# Side-chain substitutions in a minibinder against a response regulatory domain

The target is a response regulatory domain-containing protein from Granulosicoccus, possibly just one domain of it.

Target sequence: MIVDILIVEDDESTNAAMMKLLSRMGHRPRGACTFTAAMDEVNRCAPQVLITDWDLGELKSGIDVATTALALRANCKVVFCSGNSQSALRRNTQHLNICRYIRKPISMSQMRNEFKTVFDEL

Starting binder, 89 residues: SEEEEELEEEYEEQMKKLREKLQSTRRFFQEFIQELREELEENNGEDSSEDEKDLKELEKFYKKFQKKSQKKFKEKEKEYKKKKKELKQ

Predicted starting complex, target first:
Amino acid sequence: MIVDILIVEDDESTNAAMMKLLSRMGHRPRGACTFTAAMDEVNRCAPQVLITDWDLGELKSGIDVATTALALRANCKVVFCSGNSQSALRRNTQHLNICRYIRKPISMSQMRNEFKTVFDEL
Amino acid sequence: SEEEEELEEEYEEQMKKLREKLQSTRRFFQEFIQELREELEENNGEDSSEDEKDLKELEKFYKKFQKKSQKKFKEKEKEYKKKKKELKQ
């Protein structure tokens, strides 16, 4: 099954590598490296799965992207990839229906397994 | 001064967060690249041109990531030094 996936990650190389991982899993991801680009993609077509970092290196965050994605598509599977402060992330997203929180640091094989779990629940 | 101490603490916190994010990303790239290298060895070149292409792309992404990381450290250091100078005036 091909899943409509949006990856939001501010580092272009990391974004491209995550897209390559998902492509090798049989999907066709889209990528956005800024808040504005992510919002353009979400507003054009709300994705089935949103994979986003919390911190995008700017004032607007992955929480802001997720809020809009869920407003446009209530069953969007939102996956956060976050470093420290998992409790702070959960506190700031308790009003949102978040599918999964992935704690960094995480290996590629762990990330693949997490993504597979999310896709199996679709 | 208290202002200088607050600025240094903010800088050190920013650098710590940057190092942690870069370490996580480095681990991800290294494992992905290693997995592709191992898959290429198992196939002995048989039906592996896509794996070779993906490996080369990932190596390029990793090099670009490393260059950008060095730039980010330098930019943060420059911002800190500039703000520290402004406090002395």

The site includes a target helix carrying T14, A17, K20, L21 and R24, the acidic stretch E9 to E12, and the region from K104 to R112, where a loop leads into another helix.

Initially, the binder's first helix lays F28, F29 and F32 across this surface, while its second contributes L58 and F61. Charged side chains surround them. All structures and outcomes here are computed, and none has been checked by experiment. Each step modifies the best design so far and is compared with it.

## Step 1: E57I

E57I leaves the ranking about the same. In the binder's second helix, a salt bridge to target K20 gives way to a glancing contact, and some peripheral contacts rearrange. The bridge seems dispensable, perhaps because binder D54 also pairs with that lysine. The substitution is not kept.

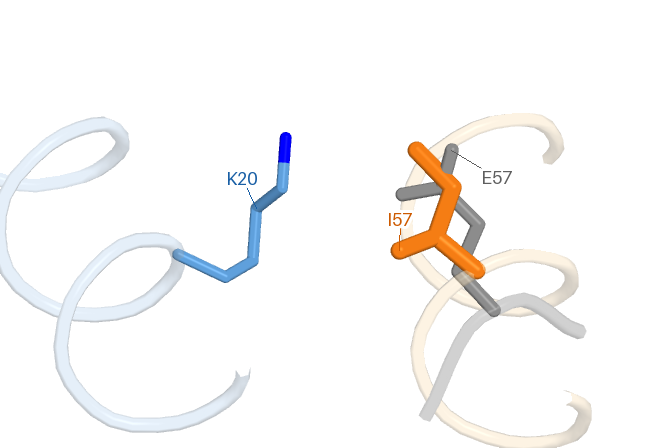
E57I beside target K20, with the old side chain gray, the new one orange and target residues blue. In every panel, a dashed line is a polar contact in that particular model; some don't hold up in repeat predictions, and the text doesn't count them.

## Step 2: E35Q, L58M and F61Y

The predicted effect of E35Q, L58M and F61Y is neutral. Binder Q35 hydrogen-bonds to target R112 in place of a salt bridge, M58 reaches target K20 as well as A17, and Y61 preserves the contacts with target S13 and A16. Each replacement does much the same job as before, and none is adopted.

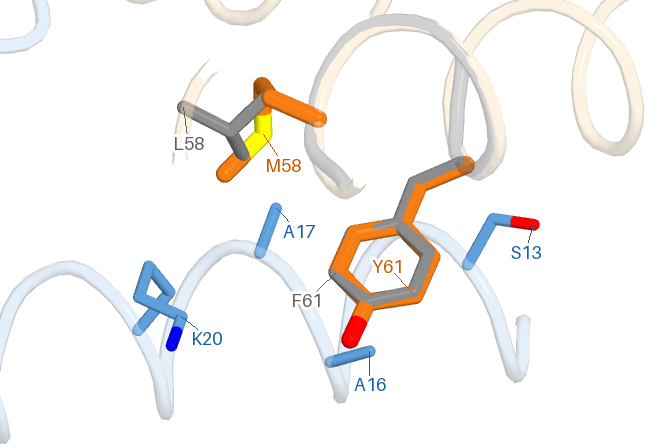
F61Y and L58M with target S13, A16, A17 and K20.

## Step 3: E20H, F28D and D51Q

With E20H, F28D and D51Q, the design ranks far worse, and no reliable binding arrangement emerges. Binder F28 had rested against target A17, L21, M108 and M111, and burying a carboxylate among those nonpolar groups is probably costly. However, binder D51 also gives up the charge that paired with target R24, so the blame cannot be assigned cleanly.

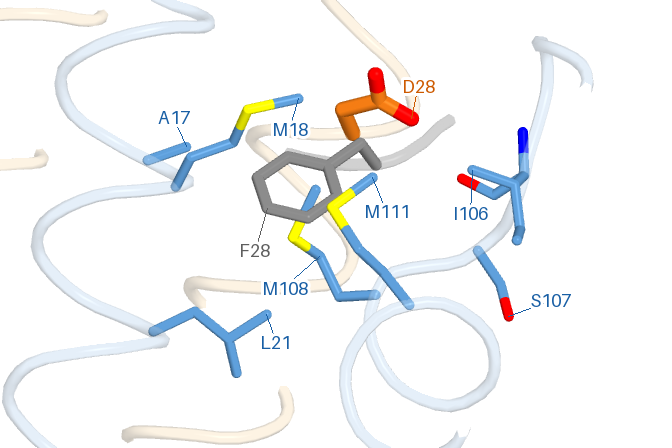
F28D among target A17, M18, L21, I106, S107, M108 and M111.

## Step 4: F61M, F65Y and K72G

Combining F61M, F65Y and K72G makes little difference to the ranking. Binder M61 retains the backbone hydrogen bond to target S13 and lies against target A16 and A17. Binder Y65 leans on target D11, while position 72 has no steady partner. An aromatic ring appears optional at 61, but the starting design stays.

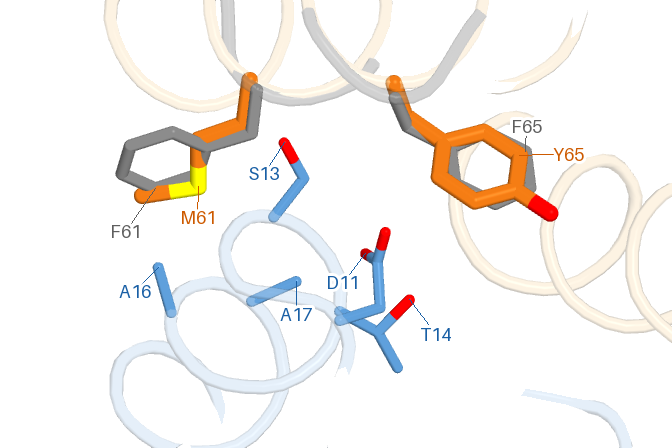
F61M and F65Y near target D11, S13, T14, A16 and A17.

## Step 5: D54I

D54I is predicted to destabilize the complex. The aspartate in the binder's second helix formed salt bridges with target K20 and R24, whereas isoleucine merely rests against R24. Since this substitution comes alone, it suggests that added nonpolar surface cannot replace negative charge at this basic patch.

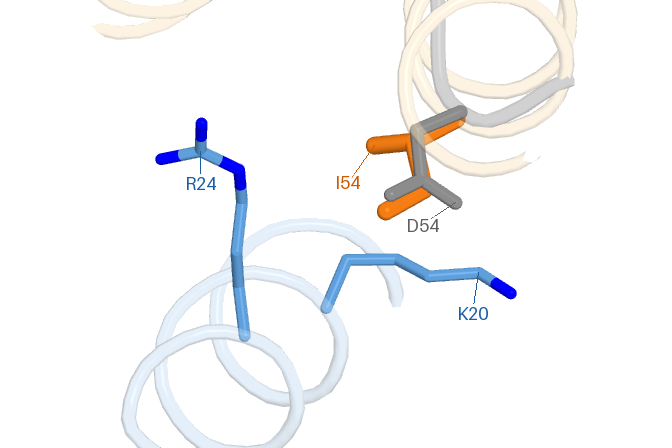
D54I facing target K20 and R24.

## Step 6: E20P, E57K and F65H

Together, E20P, E57K and F65H are computed to be strongly unfavorable. Binder K57 places a positive charge beside target K20, turning attraction into likely repulsion. Binder P20 has no steady target contact, but proline may disturb the first helix. H65, like the phenylalanine before it, only grazes the target. Charge reversal and helix strain are both plausible causes.

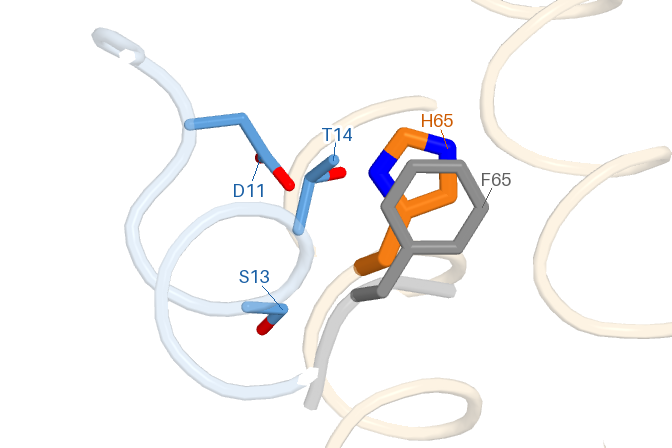
F65H near target D11, S13 and T14.

## Step 7: E20M

On its own, E20M has no appreciable predicted effect. The binder's glutamate had no steady partner, and methionine just brushes target G83. This position evidently does not need its charge, though the substitution is not carried forward.

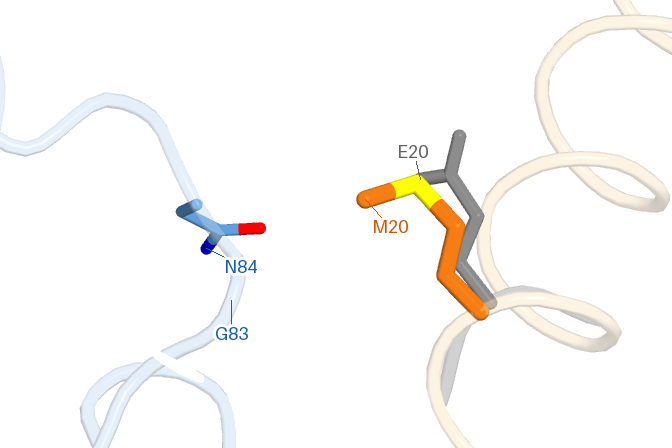
E20M beside target G83 and N84.

## Step 8: E35D

E35D ranks level with the best design so far and is set aside. The shorter acid in the binder's first helix still touches target M108 and pairs with R112, so its exact length seems unimportant.

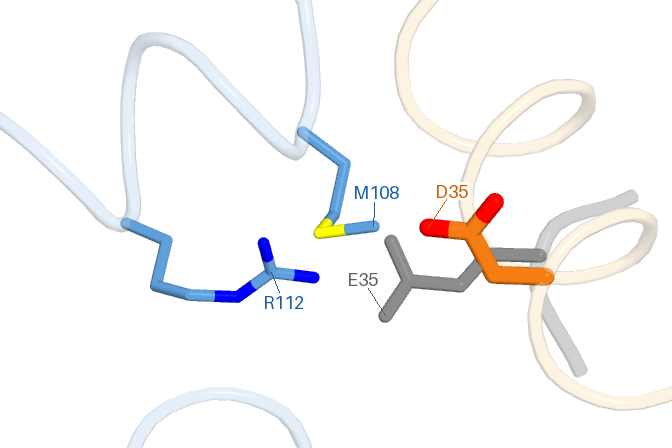
E35D with target M108 and R112.

## Step 9: K21H, R27I and F32Y

For K21H, R27I and F32Y, the predicted effect is negative. Binder H21 loses the lysine's salt bridges to target E9 and D10. Binder Y32 gains a hydrogen bond to the backbone of target L21 but loses contact with target K20 and R24. Either loss could matter, while binder position 27 only skims target P105 before and after.

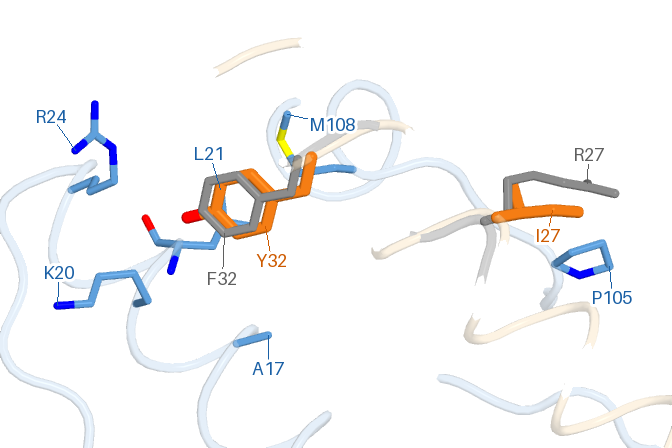
F32Y and R27I with target A17, K20, L21, R24, P105 and M108.

## Step 10: S24I, D54E and L58N

S24I, D54E and L58N are predicted to destabilize the complex greatly. The binder cannot be placed reliably, leaving only the old contacts as clues. Isoleucine may crowd target P105 where serine fitted, asparagine removes a nonpolar partner for target A17, and the longer acid may meet target K20 and R24 less well.

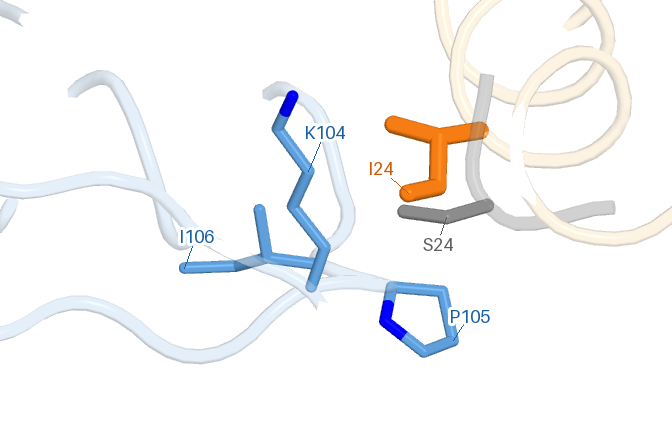
S24I beside target K104, P105 and I106.

## Step 11: E35Q

Tried alone, E35Q is computed to be neutral and is not retained. As in step 2, the binder's glutamine stays against target M108 and hydrogen-bonds to R112. An uncharged polar partner appears sufficient for this arginine.

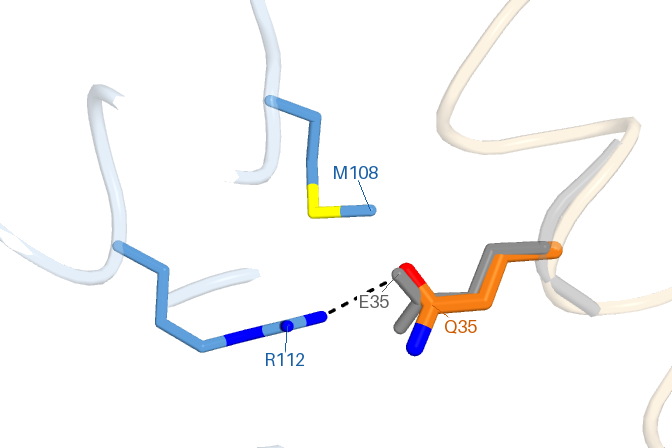
E35Q with target M108 and R112.

## Step 12: K64Q

The ranking hardly moves with K64Q. The binder's second helix trades a salt bridge to target E12 for a hydrogen bond to target S13, apparently an even exchange. The starting sequence remains the best design so far.

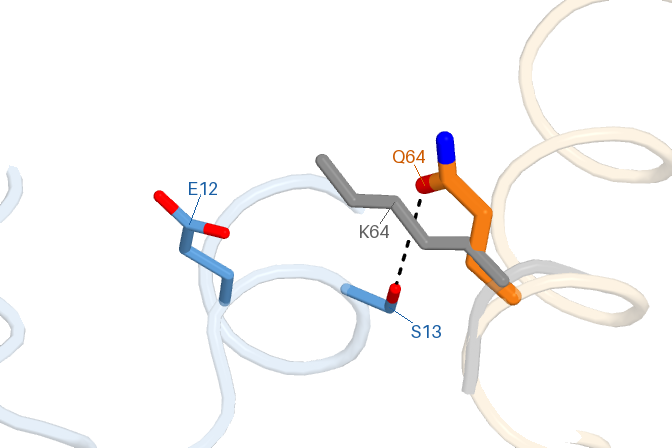
K64Q near target E12 and S13.

## Step 13: T25D

T25D is predicted to stabilize the complex. Threonine in the binder's first helix scarcely reached target T14. Aspartate sits against it, hydrogen-bonds to it and forms a salt bridge with target K104. Binder K72 also picks up target D11.

These gains apparently outweigh the nearby like charge of target E9, along with the lost hydrogen bond from binder E31 to target S107 and the lost bridge from binder K64 to target E12. T25D is carried forward.

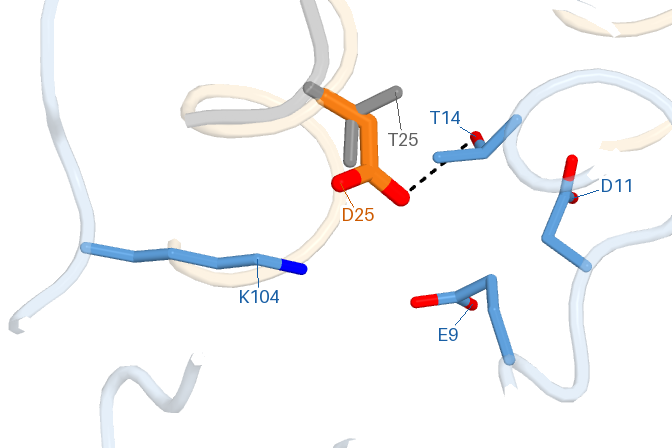
T25D among target E9, D11, T14 and K104.

## Step 14: K17A

Adding K17A produces essentially the same ranking. Neither lysine nor alanine at binder position 17 holds a steady target contact, although binder S24 now touches target K104. The best design so far still carries only T25D.

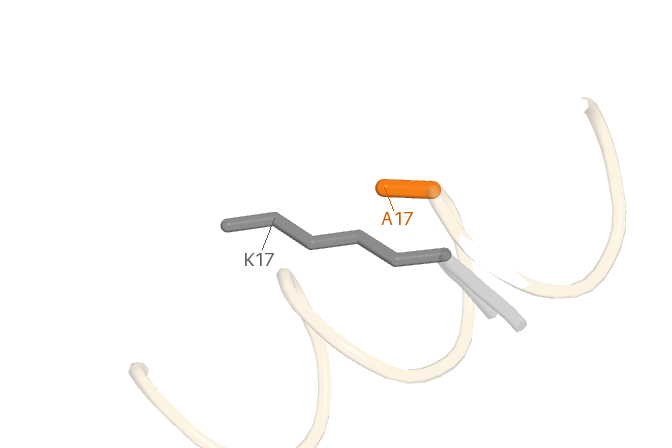
K17A, with no target residue close enough to be drawn.

## Step 15: E39D, E57P and L58Y

The predicted effect of E39D, E57P and L58Y is strongly negative, and no dependable model of the complex results. Proline removes the bridge to target K20 and may distort the second helix. Step 1 makes distortion the likelier of those problems. Tyrosine may also be too large against target A17, and the shortened acid may fall short of target R24.

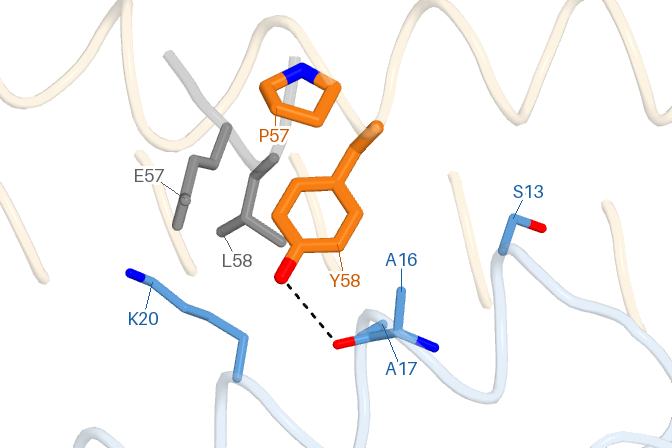
L58Y and E57P with target S13, A16, A17 and K20.

## Step 16: K17A, E20N and F28L

With K17A, E20N and F28L, the design ranks better, and all three are kept. Binder A17 now touches target N84. Binder N20 hydrogen-bonds to the backbone of target G83 and nestles against G83 and P105. The smaller L28 keeps target A17 and M108 but lets go of M18, L21 and M111.

Binder K21, Q23 and S24 also gain contacts along target K104 and P105, suggesting a closer fit of the first helix to the target's loops. K17A alone was neutral, and no single substitution can take the credit.

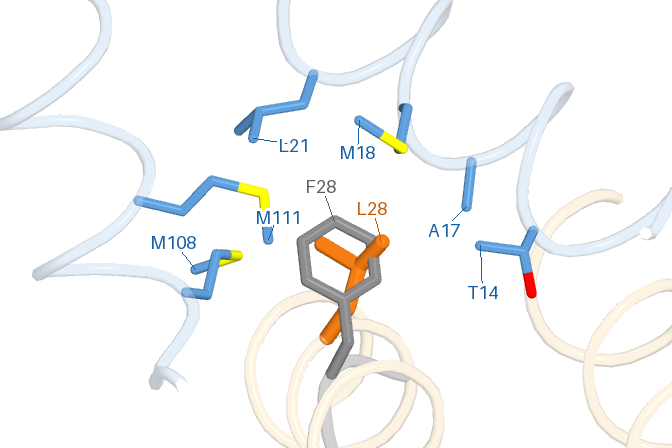
F28L among target T14, A17, M18, L21, M108 and M111.

## Step 17: E13D, R27F and E35M

E13D, R27F and E35M are computed to be highly unfavorable. Binder F27 adds contact with target I106, but M35 cannot bridge to target R112, and D13 loses a faint touch on target S85. Binder A17 and N20 also release target N84 and G83. The lost loop contacts and polar pairing may outweigh the gains, which include bridges from binder K21 to target D10 and D53.

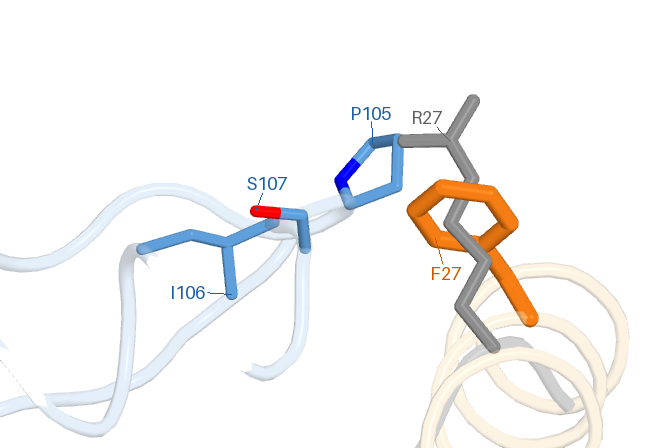
R27F beside target P105, I106 and S107.

## Step 18: K21R, S24I and D25Q

The variant with K21R, S24I and D25Q ranks far worse. Binder R21 pairs with target D10 instead of E9, and I24 loses serine's hydrogen bond to the backbone of target I106. Binder Q25 hydrogen-bonds to target E9 but abandons T14 and K104. The binder's hold on target G83 and N84 goes too. Both variants containing S24I fare badly, which casts suspicion on it without isolating it.

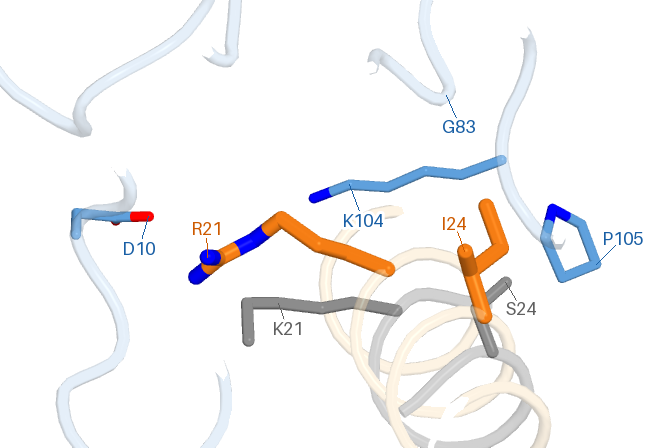
K21R and S24I with target D10, G83, K104 and P105, the old binder overlaid on the new pose.

## Step 19: E31R, E57M and K68L

E31R, E57M and K68L are predicted to destabilize the complex severely. Binder E31 lay against target S107 and M108 and hydrogen-bonded to the latter's backbone. Arginine touches target P105 instead, and the binder shifts, losing contacts at target G83 and N84 despite new partners for its K21.

Binder M57 keeps only a nonpolar contact with target K20, and position 68 remains marginal. Since losing the bridge at 57 was tolerated earlier, E31R is the leading suspect.

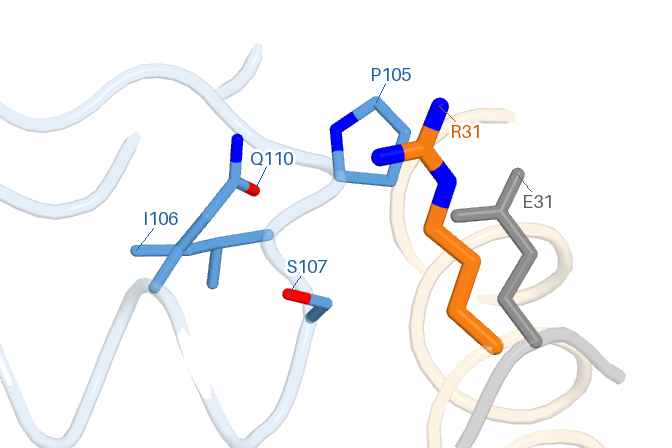
E31R with target P105, I106, S107 and Q110, the old binder overlaid on the new pose.

## The final design and what the target wants

The best design overall comes from step 16. It carries K17A, E20N, T25D and F28L, ranks better than the start, and has a confidently predicted interface.

Final sequence: SEEEEELEEEYEEQMKALRNKLQSDRRLFQEFIQELREELEENNGEDSSEDEKDLKELEKFYKKFQKKSQKKFKEKEKEYKKKKKELKQ

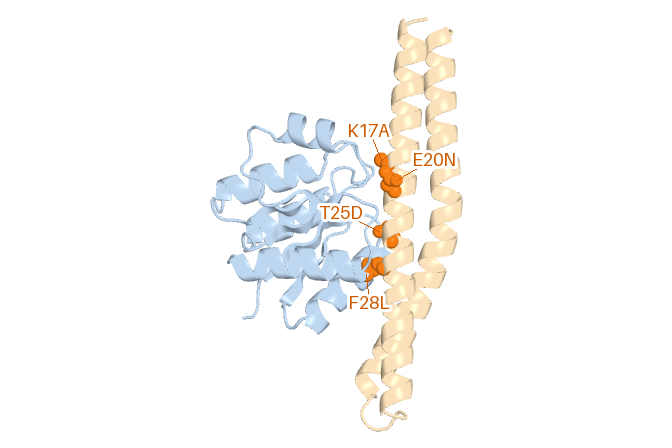
The final complex, with the target pale blue, the binder pale orange and side chains that differ from the start as orange spheres.

The predictions favor a nonpolar center, with binder L28, F29, F32, L58 and F61 covering the surface around target A17, L21 and M108. Leucine serves at 28 in the final combination, and methionine is tolerated at 58 or 61.

Beside that center, they favor short polar side chains: aspartate at binder 25 for target T14 and K104, serine at 24 for the backbone of target I106, and asparagine at 20 for the backbone of target G83, accompanied by alanine at binder 17. Only T25D shows its benefit in isolation.

Around the rim, the predictions favor an acid at binder 54 facing target K20 and R24, and probably glutamate at 31 and lysine at 21. Binder position 35 accepts glutamate, aspartate or glutamine, while the salt bridges from 57 and 64 appear expendable.

They argue against trading the acid at binder 54 for isoleucine. Less certainly, because these substitutions came in groups, they also discourage charge or polarity at 28 and 58, bulk at 24, positive charge at 31 or 57, and proline within either helix.